Side-chain mutations in a minibinder against PTS transporter subunit IIB

The target is subunit IIB of a PTS mannose/fructose/sorbose transporter from Bacillota.

Target sequence: MIKLLRIDDRLIHGQVAMAWTKSVSADYIIVVDDASANDKMKQMILSLAKPVSTGLDIITSADFLSTFEKRKNQNLMIVTSSPKSAFEIVNAIPGEVDSINIGGLRYAEGKEKVNEYVAITSEDKNYLAKLKESGFKLIMQATPTGKAKIY

Starting binder sequence: SLARKVRALIAILKTLLARKIRNRGQGDDDDEDLAGEIDDEYPRRIYRRYKHFPKGSMTEKELKRHIKNLKVYLKEVARDEREQRRKHGHHHQ

Structure prediction before any mutation:
């Protein structure tokens, strides 16, 4: 069962991961990120950052459907680094998700600032528009107790 | 804390780098267990949590780059942890 689909370009970090897994009662995390799936150092960092009591898979987008089928009886938190990745995820598993958390997309020069912790490229904006047009509720919320705003 | 764990990972990588420098040109097997060369208990404990630490898959140059990048990451994590404590009240770690 998918408890949360979160877009966060820091993926798993600090107390944010602990707070979210506890808030949504997740016992397993699937990180969908090609760069991390192909980088042992990033995998080691993510393993340090995850809540101790949760399982963790770090996978490419290509491996998502097979991993989901293997883990679908767990209470899943899915974390990915971009709106494009989130779009690919929801299209691989139609009907499984109705809302998407926009947790963090860091500012860089050339990005459009949306709020304190969300800045988007033109590509990000295009995929968020596609998700919205498809009927997904896009919720900007960094922490479970933080302010939630609909995108 | 994640900052303490990241500091531990940096210490582990520095130990591995020191081993690789000592063993230059010897054809030594870098896959040997590193635990006995890790001086401090907490980094050694963190090292033991990894089922397969990629000792032999990293060159000296890659290790130096990873240590540099982890030091940058550590600053980010430490700042985030300080900010979180400030927003929810003051507390020493």
């Amino acid at each position: 069962m998918i408890k949360l689909l979160r877009i966060d370009d820091r993926l798993i970090h600090g107390q944010v991961a602990m707070a979210w897994t506890k808030s949504v009662s997740a016992d397993y995390i699937i990180v969908v990120d090609d760069a991390s799936a192909n980088d042992k150092m990033k995998q080691m960092i993510l393993s340090l950052a995850k809540p101790v009591s949760t399982g963790l898979d770090i996978i490419t987008s290509a491996d998502f459907l097979s991993t989901f089928e293997k883990r679908k009886n767990q209470n899943l938190m899915i974390v990915t680094s971009s709106p494009k990745s989130a779009f690919e995820i929801v299209n691989a598993i139609p009907g499984e998700v109705d809302s998407i958390n926009i947790g963090g997309l860091r500012y860089a020069e050339g990005k459009e600032k949306v709020n304190e912790y969300v800045a988007i490229t033109s590509e990000d904006k295009n995929y968020l528009a596609k998700l919205k047009e498809s009927g997904f509720k896009l919720i900007m919320q960094a922490t479970p107790t933080g302010k939630a705003k609909i995108y | 804390s994640l900052a303490r764990k990241v500091r531990a990972l940096i210490a582990i990588l520095k130990t591995l780098l020191a081993r690789k420098i000592r063993n230059r040109g010897q054809g030594d097997d870098d896959d040997e267990d590193l635990a006995g060369e890790i001086d401090d208990e907490y980094p050694r404990r963190i090292y033991r949590r990894y089922k397969h630490f990629p000792k032999g898959s990293m060159t000296e140059k890659e290790l130096k780059r990873h240590i540099k990048n982890l030091k940058v990451y550590l600053k980010e994590v430490a700042r985030d942890e300080r900010e979180q404590r400030r927003k929810h009240g003051h507390h020493h770690q």

Every structure here is predicted, and every verdict on binding is computed from those modelled interfaces rather than measured.

The first variant is Tyr73→Lys, in the binder's third helix, where the tyrosine rests against the target's Ile45. It ranks worse than the starting design. The prediction no longer settles on a reliable placement of the binder, so there are no lysine contacts to read. A reasonable guess is that a flexible, charged side chain makes a poor cover for a hydrophobic isoleucine.

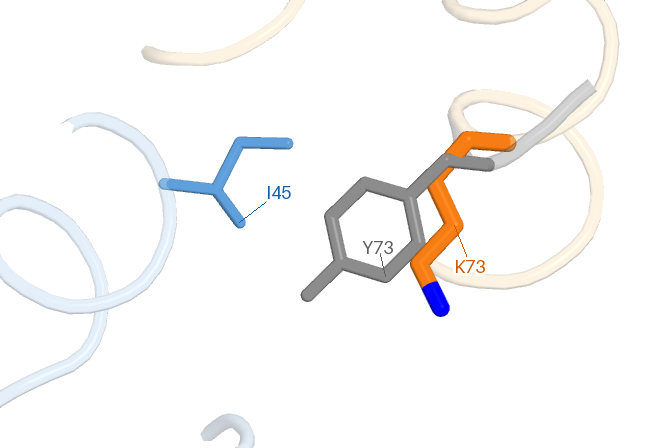
Tyr73→Lys overlaid on the earlier design's pose beside target Ile45, with the old side chain in gray, the new one in orange and target residues in blue. Only one of the repeated predictions is pictured each time, with dashes for its possible hydrogen bonds; only those that persist from model to model count as bonds in the text.

Tyr73→Trp replaces the same ring over target Ile45 with a larger aromatic. This also comes out behind in the prediction, and the starting design remains the running best. Again the complex has no trustworthy pose. Aromatic character alone seems insufficient, which suggests that the size and shape of tyrosine matter.

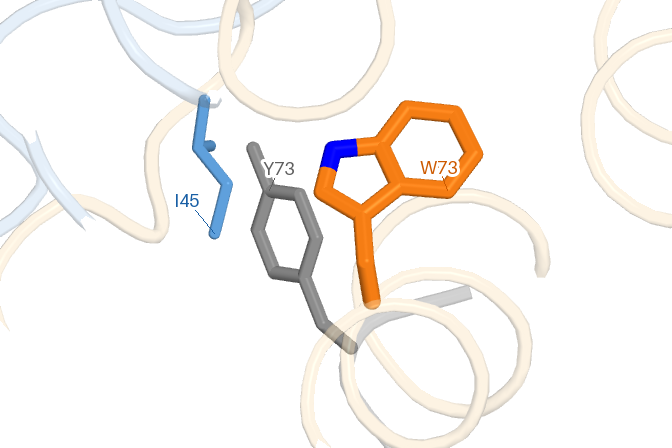
Tyr73→Trp overlaid on the earlier design's pose, next to target Ile45.

In the binder's second helix, Ile46→Ser puts a small polar residue in place of one that only grazes target Leu48. The ranking is about the same, and the mutation is not kept. Serine makes no consistent contact with the target, and the isoleucine probably contributes too little to be missed.

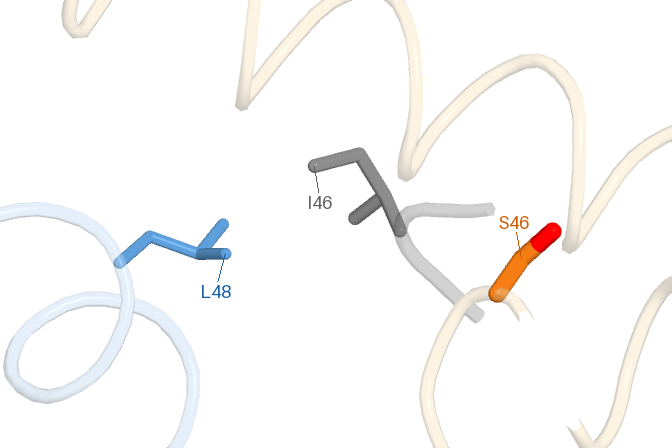
Ile46→Ser, shown with target Leu48.

Gln84→Trp sits toward the end of the third helix, where the glutamine touches only target Gln15. The result is a large predicted gain, and this variant becomes the running best. Tryptophan keeps the Gln15 contact and also reaches the target's Val16 and Ala19, in the same helical stretch, and Thr143 in a loop. The likely reason is that the broad indole ring covers a nonpolar patch that glutamine leaves unused, giving the binder a hydrophobic anchor away from the target helix that carries Ile45 and Leu48.

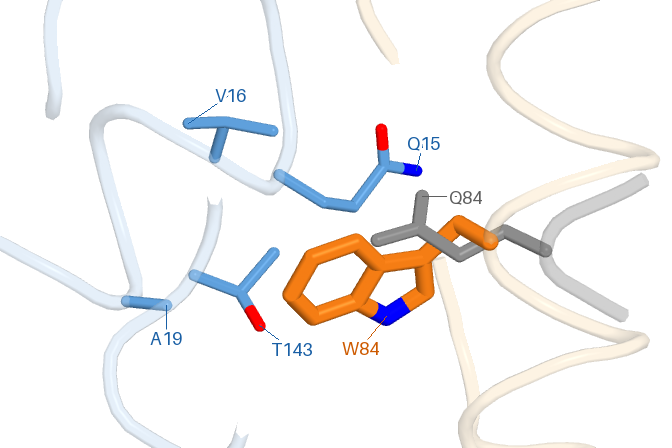
Gln84→Trp with target Gln15, Val16, Ala19 and Thr143.

With Trp84 carried forward, Ile46→Met tries a longer, more flexible side chain at the binder position that brushes target Leu48. It ranks level with the running best, so isoleucine stays. Methionine also just skims Leu48, and elsewhere Trp84 loses its contact with target Thr143. Since neither serine nor methionine shifts the outcome, position 46 looks peripheral, and the Thr143 contact looks dispensable too.

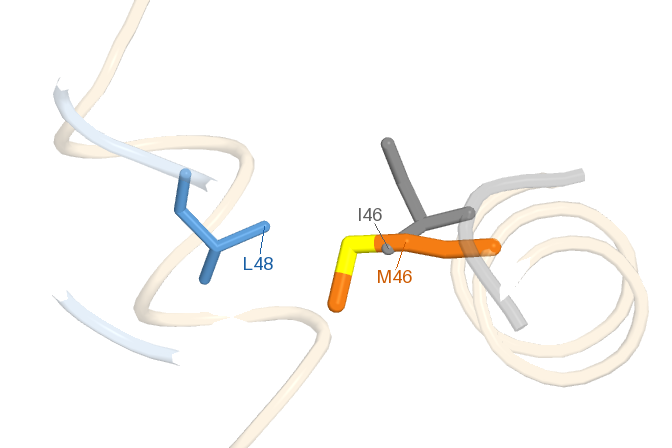
Ile46→Met beside target Leu48.

Next comes Trp84→Thr, which exchanges the ring lying across target Gln15, Val16, Ala19 and Thr143 for a short, branched side chain. The variant falls far behind in the prediction. Threonine reaches only Gln15, and a new contact between binder Met58 and target Met41 does not make up the difference. This supports the idea that the value of tryptophan lies in covering the surface beyond Gln15.

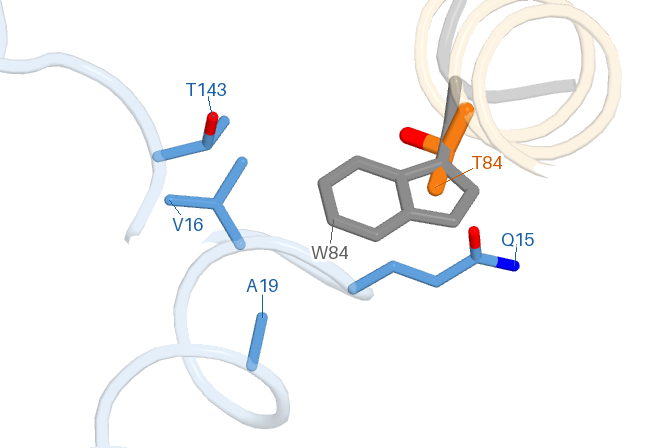
Trp84→Thr with target Gln15, Val16, Ala19 and Thr143.

Pro54→Leu changes a residue of the binder's second helix that, in the running best, lies against target Met44. It ranks far better, so the running best now carries both Leu54 and Trp84. Leucine has the same partner, Met44, while the neighbouring binder residue Phe53 gains contacts with target Gln43 and Ser47. Proline restricts the backbone and lacks the amide hydrogen used in helical hydrogen bonding. Replacing it with a helix-friendly residue may let this segment settle more closely onto the target, with part of the benefit arriving through Phe53.

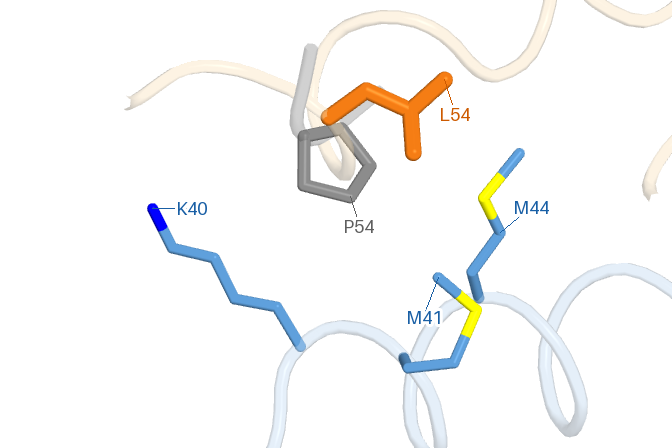
Pro54→Leu with target Lys40, Met41 and Met44.

On this new background, Tyr73→Trp is tried again, with the tyrosine still sitting on target Ile45. It is a predicted loss, and tyrosine stays. This time the pose is interpretable: tryptophan touches Ile45, but binder Glu76, about a helical turn away, loses both its packing and its salt bridge with target Arg10. The bulkier ring may keep its own contact at the cost of disturbing the charge pair nearby.

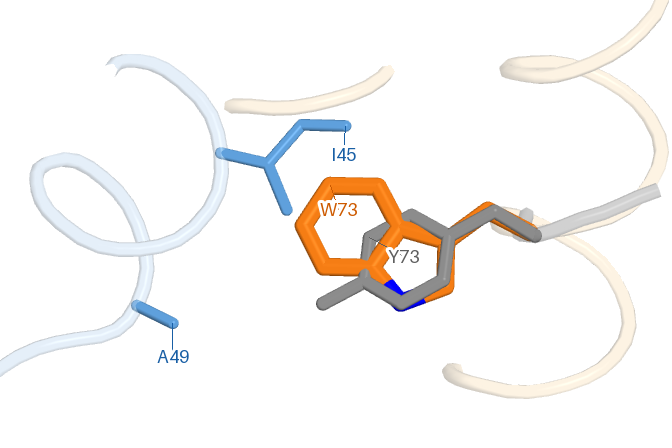
Tyr73→Trp with target Ile45 and Ala49.

Leu13→Phe enlarges a residue in the binder's first helix that touches target Met41. The prediction hardly moves, and the mutation is set aside. Phenylalanine reaches both Met41 and Met44, but three interactions disappear elsewhere: the hydrogen bond from binder Lys5 to the backbone of target Leu48, the contact of binder Leu9 with Leu48, and the salt bridge from binder Glu76 to target Arg106. The gain and the losses plausibly cancel, which is a reason to check the whole interface after adding bulk.

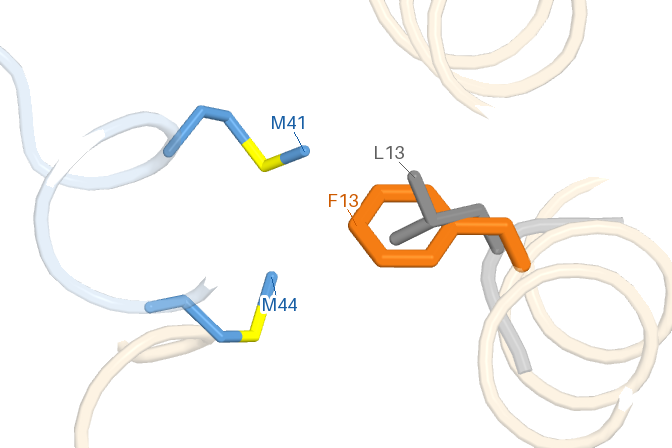
Leu13→Phe with target Met41 and Met44.

Leu54→Val shortens the binder side chain that leans on target Met44. It ranks worse than the running best. Valine still touches Met44, so the contacts do not explain the difference. Valine branches right next to the backbone and favors helices less than leucine does, and a preference for a good helix former would fit leucine outranking both valine and proline here. Leucine's longer reach could also play a part.

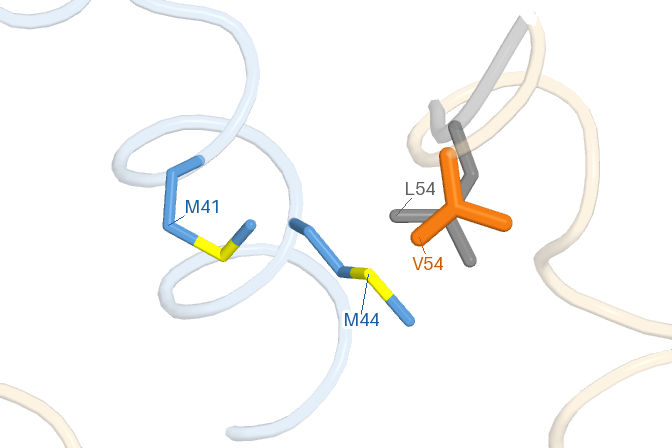
Leu54→Val with target Met41 and Met44.

In the third helix, Leu70→Arg puts a long, charged side chain where leucine meets target Ile45. The predicted loss is large. The binder can no longer be placed with confidence, so any explanation is tentative. Leu70 shares Ile45 with Tyr73, and a charged group in that hydrophobic contact would probably have to shed water with little compensation.

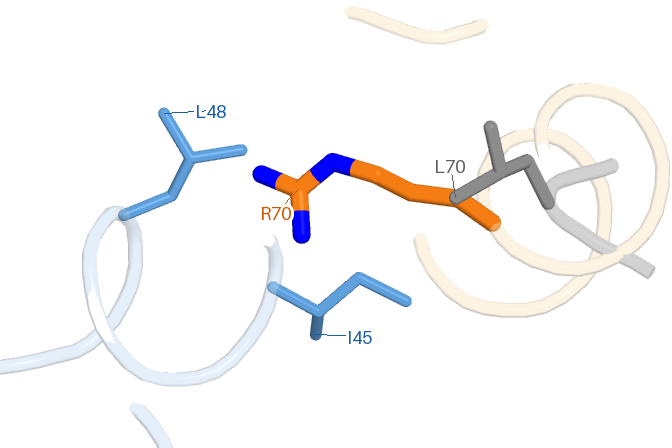
Leu70→Arg overlaid on the earlier design's pose, with target Ile45 and Leu48.

Trp84→Thr is now made in the presence of Leu54, where the tryptophan covers target Gln15, Val16 and Ala19. The variant comes out behind in the prediction. As before, threonine retains only Gln15. Covering Val16 and Ala19 appears to matter whether the second helix has proline or leucine at position 54.

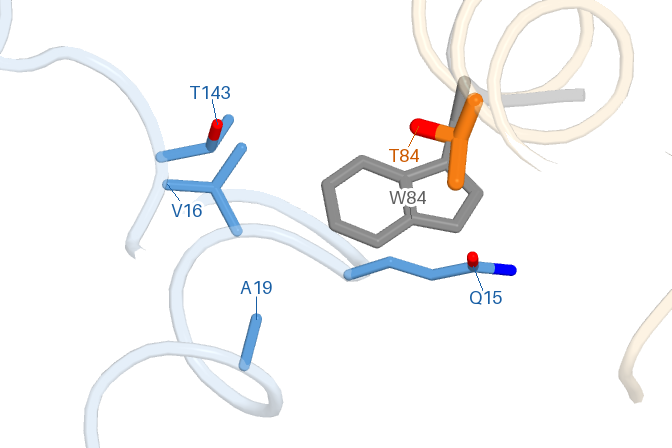
Trp84→Thr, shown against target Gln15, Val16, Ala19 and Thr143.

Leu70→Met swaps the binder leucine on target Ile45 for an unbranched nonpolar residue of similar size. The two rank about equally, and leucine is retained. Methionine keeps the Ile45 contact. Read alongside the arginine variant, this suggests that position 70 needs hydrophobic character but allows some freedom of shape.

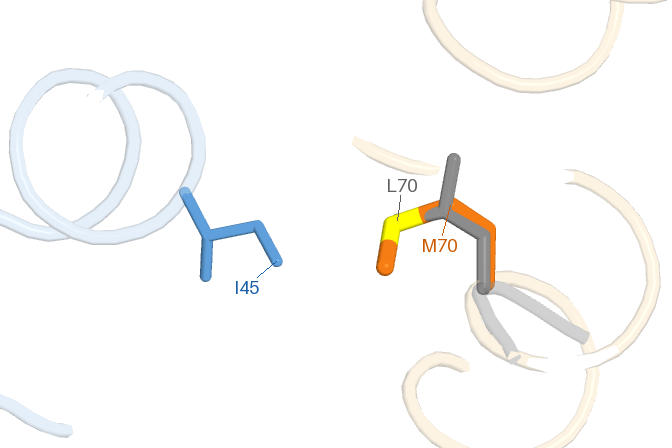
Leu70→Met beside target Ile45.

Lys5→Tyr alters a first-helix residue that both lies against target Leu48 and donates a hydrogen bond to its backbone. This variant ranks far worse. Tyrosine still touches Leu48, but the hydrogen bond is gone, and binder Tyr50 loses its contact with target Ser47. Lysine seems to do two jobs, packing with its carbon chain while its flexible tip finds a backbone carbonyl, and the rigid ring apparently manages only the first.

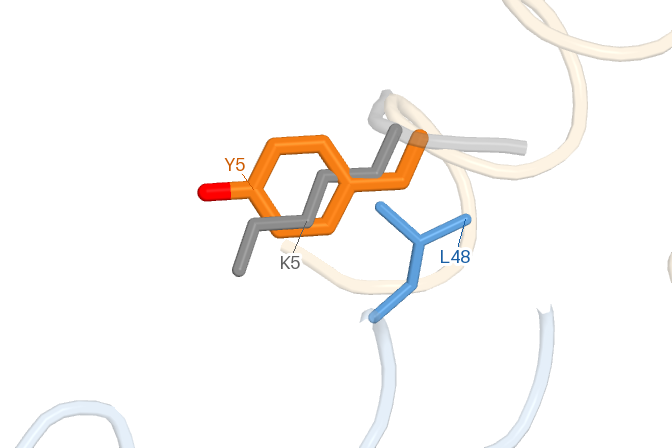
Lys5→Tyr beside target Leu48.

Asp80→Leu replaces a third-helix carboxylate that forms a salt bridge with target Arg10. The ranking is essentially unchanged, and aspartate stays. Leucine lies against Arg10 instead of pairing with its charge. Nonpolar contact with the arginine may offset the lost bridge, and binder Glu76 already offers Arg10 another acidic partner.

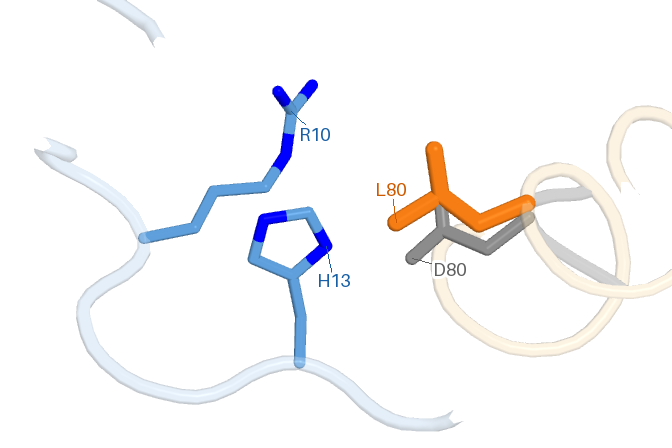
Asp80→Leu with target Arg10 and His13.

The best design overall is the starting binder with Pro54→Leu and Gln84→Trp. It ranks far better than the start, and its interface is predicted with confidence.

Final binder sequence: SLARKVRALIAILKTLLARKIRNRGQGDDDDEDLAGEIDDEYPRRIYRRYKHFLKGSMTEKELKRHIKNLKVYLKEVARDEREWRRKHGHHHQ

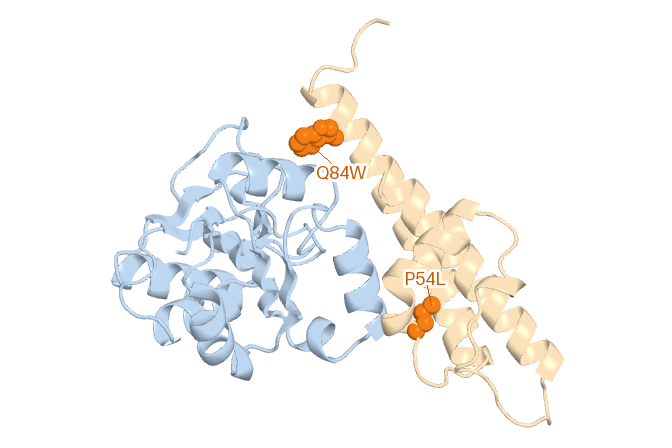
The whole final complex, with the target in pale blue, the binder in pale orange and the changed side chains, Leu54 and Trp84, as orange spheres.

The predictions favor a binder that wraps the target's helical stretch from Met41 to Ala49 in mostly nonpolar side chains. Binder Leu2, Leu9 and Tyr50 gather around target Leu48, binder Phe53 and Leu54 around Met44, binder Leu13 and His66 around Met41, and binder Leu70 and Tyr73 around Ile45. Among the binder positions varied, 54 does best with leucine, 70 accepts leucine or methionine, 13 accepts leucine or phenylalanine, and 73 prefers tyrosine. Position 46 makes little difference.

They also favor lysine at binder position 5, hydrogen bonded to the backbone of target Leu48, and a large aromatic, tryptophan, at 84 to cover target Gln15, Val16 and Ala19. Binder Glu76 pairs with target Arg10 and Arg106, though it is never varied itself, while the charge at 80 can be traded for leucine. The choices to avoid, going by the predicted rankings, are positive charges facing target Ile45, tryptophan at 73, proline or valine at 54, tyrosine at 5, and smaller polar residues at 84.